Designing a minibinder against a response regulatory domain

The target is a response regulatory domain-containing protein: MTPPLDLPHEKKTILHICQREMLRPLRDQILKLSGFEVQSTCSADEALSMFWASQFDLVLIDVEGQTAVHDAERLCSEIKTAQHEQLVAYVCNWRVAIHTDCPDEILRTEFDPEAFVGGVRKTLEVH

The starting binder has 72 residues: DERRERRRRRLREIIRAILSLERKVSDKAREIINEVRGEFKRQLDSARDDDPFYEYFLEVFSQLLFLIRLQQ

A model of the two together, with the target as the first chain:
């Protein structure tokens, strides 16, 4: 007798770092409606505190332009140093030049939130 | 100039369209959408209309439209 086949599947949990105050709550809600649990912040220091306080299936870092690349790389490096297996992805537009291998994925989804959700799902599926 | 005025007119039309769509979403989503619409209106009224603002507005608007679709 194997009754556990009906057990609910756990939702994947995302830590979302985004300094763009109007975009962050919209993305959070979109991800929640798409079946994820989400915690978010606009601060790298708070993100690290949240990372240490809980476990996340994906750390998602918004890179709001070329000037934000350095801070995103520093946060990614600190997370990967602490837990090398932690999945990290950036979200940025196609114009942002990123020449690093720190994140596991770079999601280029300018103006396409459906592709954004699809990219998040694919990242979690293939890693 | 003409490009600047065309852009401002389009943004006002989009802001009005967002208001008409707020009644079609859940209460959880409505508060977020209303705050975003209000902030964009405030920035536009204060004469912000440079290219970074326009691009940010359009990106946020695409998220709003998708959020509304998810409610249907």
């Amino acid at each position: 007798m194997t009754p556990p086949l009906d057990l609910p599947h756990e939702k994947k949990t995302i830590l979302h770092i985004c300094q763009r105050e109007m975009l962050r709550p919209l993305r959070d809600q979109i991800l929640k409606l798409s079946g994820f649990e989400v915690q978010s912040t606009c601060s790298a220091d708070e993100a690290l505190s949240m990372f240490w306080a809980s476990q996340f299936d994906l750390v998602l870092i918004d890179v709001e332009g070329q000037t934000a690349v350095h801070d995103a790389e520093r946060l990614c490096s600190e997370i990967k140093t602490a837990q090398h297996e932690q999945l990290v992805a950036y979200v940025c537009n196609w114009r942002v030049a990123i020449h690093t291998d720190c994140p596991d994925e770079i999601l280029r989804t300018e103006f396409d939130p459906e592709a954004f959700v699809g990219g998040v799902r694919k990242t979690l599926e293939v890693h | 100039d003409e490009r600047r005025e065309r852009r401002r007119r389009r943004l006002r039309e989009i802001i009005r369209a967002i208001l008409s769509l707020e009644r079609k979403v859940s209460d959880k989503a409505r508060e977020i959408i209303n705050e975003v619409r209000g902030e964009f209106k405030r920035q536009l009224d204060s004469a912000r209309d440079d290219d970074p603002f326009y691009e940010y507005f359009l990106e946020v608007f695409s998220q709003l439209l998708f959020l509304i679709r998810l409610q249907q």

The site includes a helical stretch of the target carrying L23, L26, R27, Q29, I30 and L33, with R20 and M22 in the loop before it. Alongside lie loop residues R95, E110 and F111, and helical P113 and E114. The binder, our first lead, meets this surface with its second and third helices. All structures and binding outcomes here are computed, not measured.

The first candidate carries L58W, and the complex shows essentially unchanged predicted binding. Leucine in the binder's third helix rests against the target's F111, as does tryptophan. The larger ring finds no new partner, and L58 stays.

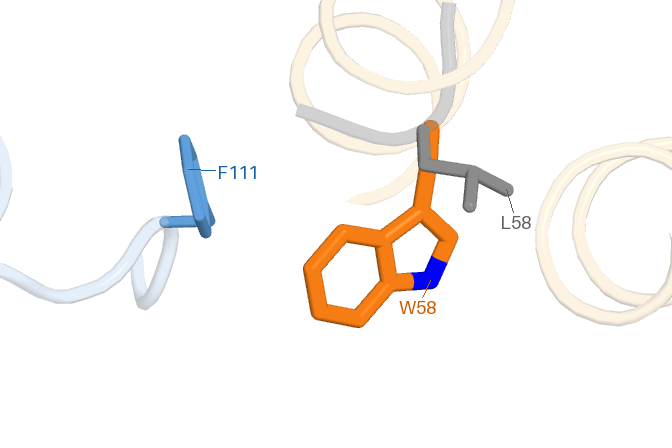
L58W beside the target's F111, with the old side chain gray, the new one orange and target residues blue. Each close-up shows one of several predicted models, with close polar atoms joined by dashes; the text goes by what most predictions agree on, which may be fewer bonds.

Next is S62M, which is predicted to bind about as strongly as the current lead. Serine touches the target's F111, whereas methionine lies against P113. Trading one contact for another may explain the even result, and S62 is kept.

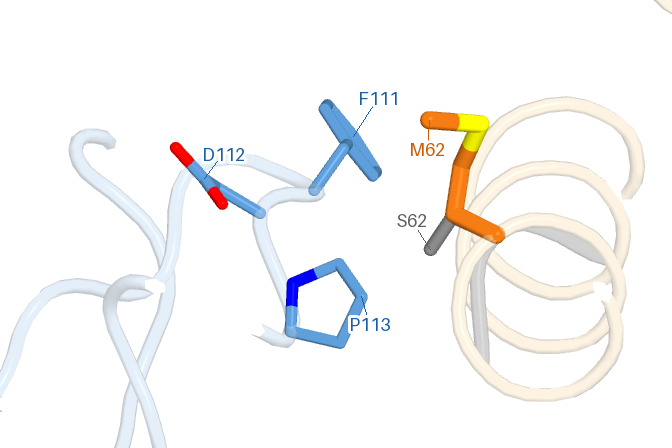
S62M with target residues F111, D112 and P113.

The K28E change seems to help predicted binding. Lysine and glutamate at this second-helix position both only graze the target's Q29, so contacts do not explain the gain. Reversing the charge may suit the local electrostatics. This becomes the current lead.

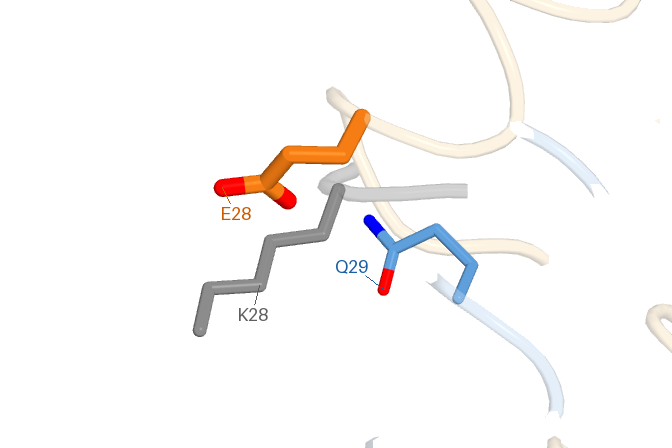
K28E near the target's Q29.

With P52E added, predicted affinity climbs. Neither residue keeps a hold on the target, but elsewhere the binder's R10 now packs against F111 and hydrogen-bonds to its backbone, while the binder's E59 packs against R27. Replacing a rigid proline early in the third helix may let the binder settle differently. The change is carried forward.

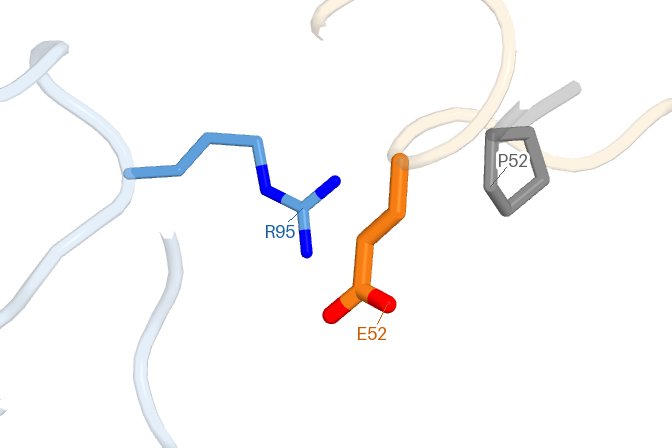
P52E and the target's R95.

Following E28F, the modelled complex shows impaired binding. Neither side chain has a lasting target contact in this comparison, yet the binder's R10 stops packing on F111, and its E59 loses packing on R27 and a hydrogen bond to the F111 backbone. The effect appears indirect, and E28 remains.

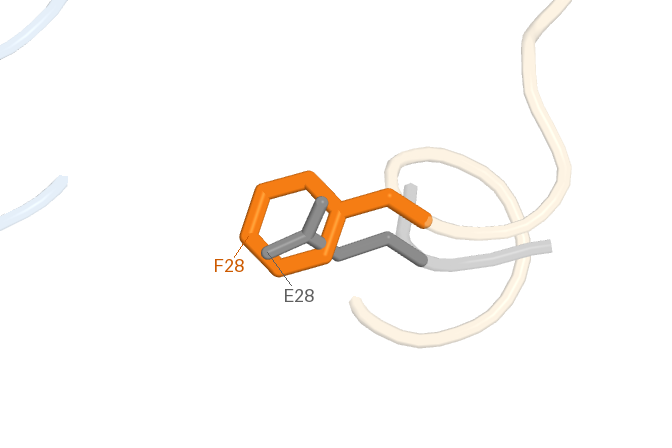
E28F, with no target residue close enough to draw.

Now take S62Y, which is predicted to bind more weakly than the current lead. In that lead, serine hydrogen-bonds to the backbone of the target's F111 and touches P113. Tyrosine packs on both but gives up the bond. The binder's R10 also leaves F111, although its I32 and R69 gain contacts. A rigid ring may shift the fit in a way that flexible methionine did not. Serine stays.

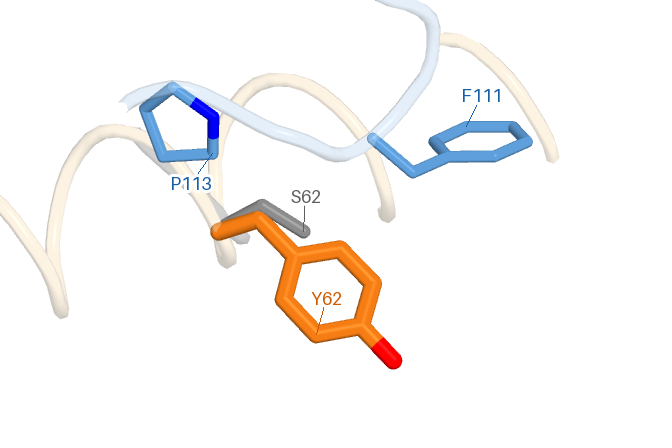
S62Y with target residues F111 and P113.

The Y54R change appears to hurt predicted binding badly, and is dropped. Neither residue engages the target consistently. Still, the binder's F57, R10 and E59 lose packing on M22, F111 and R27 respectively, while its S62 gains some on F111. The tyrosine may support the binder's own fold in a way that charged arginine cannot.

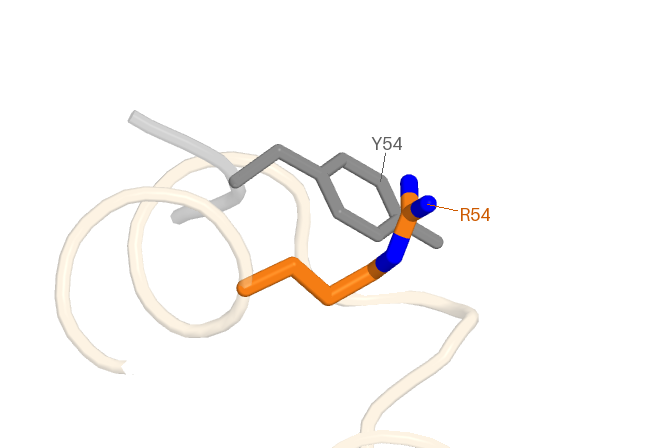
Y54R, with no target residue near enough to show.

Where F57Q is made, predicted affinity falls steeply. Phenylalanine lies against the target's M22, a good nonpolar pairing, and polar glutamine lets go of it. The binder's R10 and S62 also lose their hydrogen bonds to the F111 backbone. The ring may therefore help position the helix as well as touch the target, and it is retained.

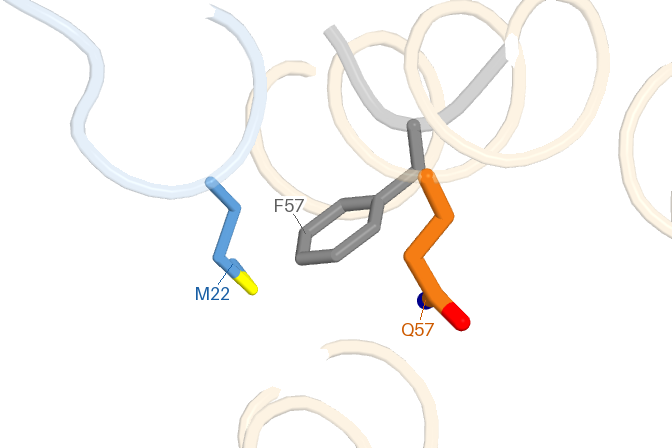
F57Q beside the target's M22.

Following Q63D, the complex shows improved predicted binding. Glutamine sits among the target's L23, L26, R27, I30 and P113. The shorter aspartate keeps all but P113 and forms a salt bridge with R27. The binder's Y56 gains packing on L23, while its S62 trades the backbone bond and P113 contact for packing on F111. Charge pairing and a shorter reach could both contribute. This is the new lead.

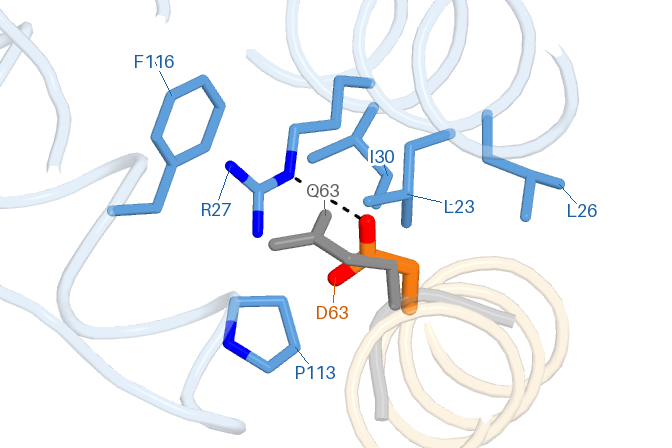
Q63D among target residues L23, L26, R27, I30, P113 and F116.

The next candidate, L64F, is predicted to bind far more weakly than the current lead. Both side chains pack on the target's L26, so the contacts offer no explanation. The space may fit a branched leucine but not a broad ring. L64 is kept.

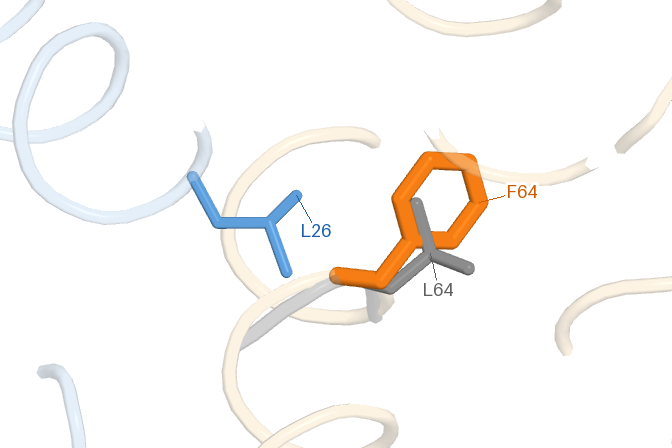
L64F against the target's L26.

The E35R change seems to do little to predicted binding. Neither side chain at this second-helix position stays in touch with the target, and the charge reversal appears tolerated. The lead keeps E35.

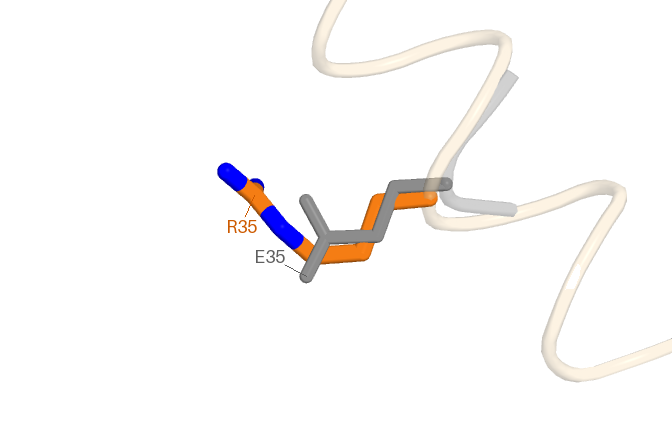
E35R, with no target residue within drawing range.

Where R10Q is made, predicted affinity is roughly preserved. Arginine reaches from the binder's first helix to the target's F111, which glutamine only brushes. This contact has come and gone in earlier candidates, but it seems to matter little in the current lead, which retains R10.

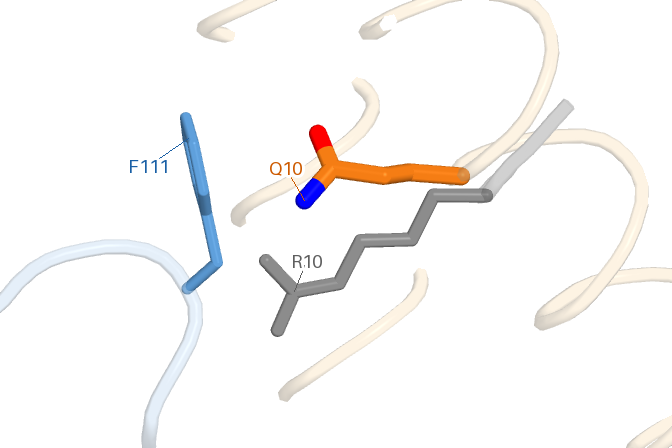
R10Q near the target's F111.

Following E39L, the complex shows weaker predicted binding. Both residues pack on the target's M22, and leucine might look the more natural partner. Contacts do not account for the loss, though glutamate may better suit a spot partly open to water. E39 stays.

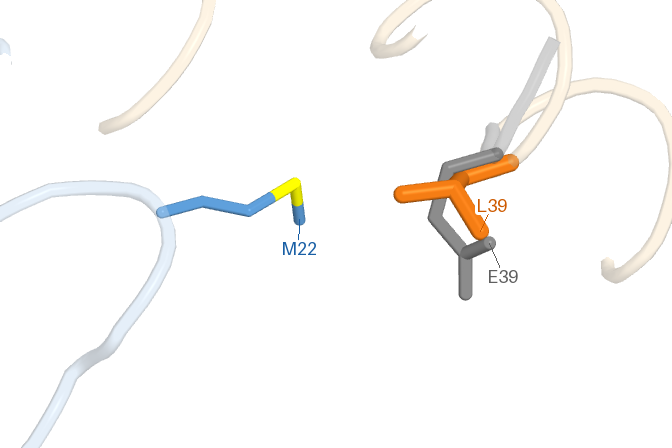
E39L beside the target's M22.

Now consider E55L/D63N/F66H/Q71M, a candidate predicted to bind more strongly than the current lead. The binder's E55 forms a salt bridge with the target's R95 but also sits near the like-charged E110. Leucine removes both interactions and keeps the packing on F111. N63 gives up the salt bridge to R27, regains P113 and still contacts L23, L26 and I30.

H66 lies against the target's I30, P113 and E114, as phenylalanine did, but offers a more polar ring beside that glutamate. M71 only skims L33, where glutamine packed. Elsewhere, the binder's E59 loses its salt bridge to R27, Y56 its packing on L23 and F57 its packing on M22. No single change can take the credit, but these salt bridges appear dispensable in this combination. All four changes are carried forward.

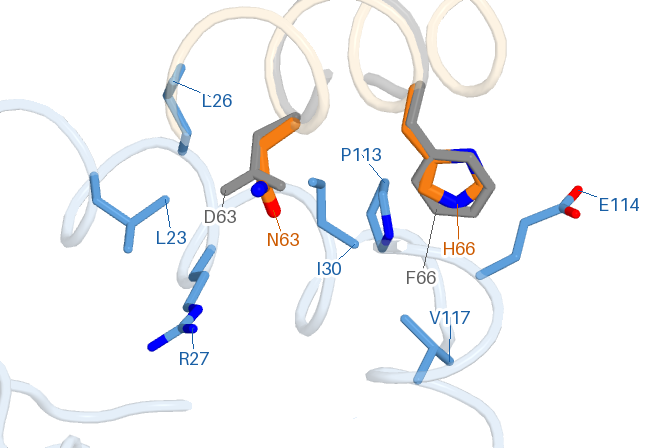
D63N and F66H with target residues L23, L26, R27, I30, P113, E114 and V117.

The E59T change seems to hurt predicted binding severely. Glutamate packs on the target's L23 and F111 and hydrogen-bonds to the F111 backbone. Threonine keeps that packing, but touches and bonds to E110 instead of that backbone, and the binder's S62 comes away from F111. Glutamate's reach may be what matters, and threonine's branching also suits a helix less well. E59 is retained.

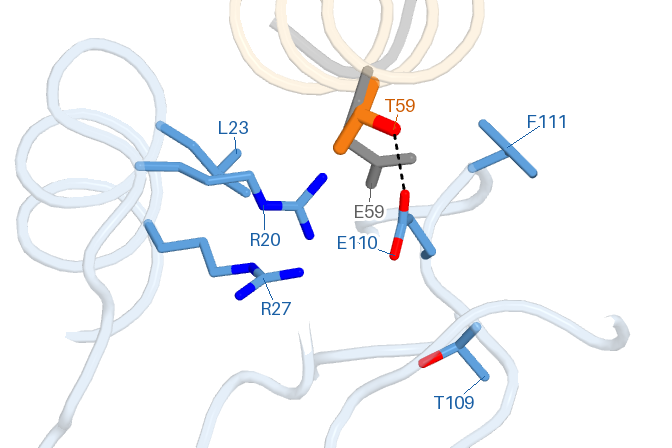
E59T with target residues R20, L23, R27, T109, E110 and F111.

Where L55M is made, predicted affinity holds about steady. Both side chains rest on the target's F111, suggesting that either uncharged, nonpolar group serves here. The lead keeps L55.

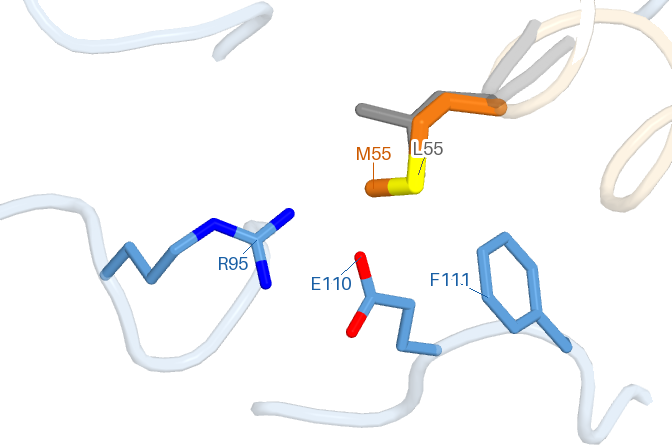
L55M with target residues R95, E110 and F111.

The best design overall carries K28E/P52E/E55L/Q63N/F66H/Q71M relative to the start. It is predicted to bind far better than the starting binder, with a confidently modelled interface.

Its sequence is: DERRERRRRRLREIIRAILSLERKVSDEAREIINEVRGEFKRQLDSARDDDEFYLYFLEVFSNLLHLIRLMQ

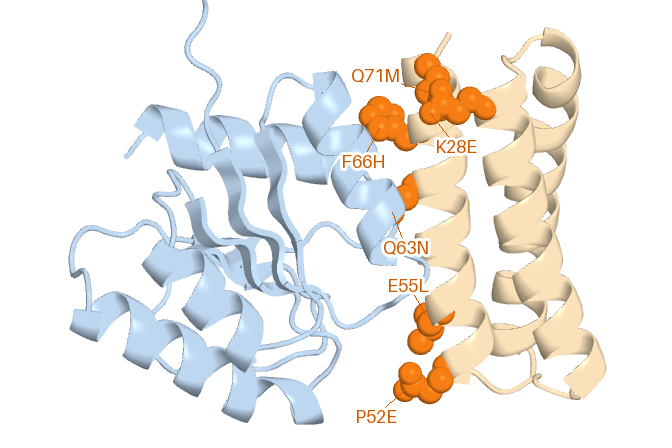
The final complex, with the target pale blue, the binder pale orange and side chains that differ from the start as orange spheres.

For this target, the predictions favor a helix laid across the nonpolar surface from M22 to L33 and over F111 and P113. The binder's Y56 packs on R20 and M22 and hydrogen-bonds to the M22 backbone, with V36, E39 and V60 also around that methionine. L64, L67 and L70 supply aliphatic side chains along the target's L26, I30 and L33. Around the target's F111, the models favor leucine or methionine at binder position 55, leucine at 58 with no gain from tryptophan, a small serine at 62 and, especially, glutamate at 59 to reach the backbone. Position 63 suits a short polar residue, aspartate or, in the final combination, asparagine, with H66 nearby against I30, P113 and E114.

Away from direct contact, the predictions favor glutamate at binder positions 28 and 52 and keeping the aromatic Y54 and F57. They argue against the aromatic replacements tried at 28, 62 and 64, leucine at 39, arginine at 54, glutamine at 57 and threonine at 59. On this surface, a larger or more nonpolar side chain is not by itself a route to stronger predicted binding.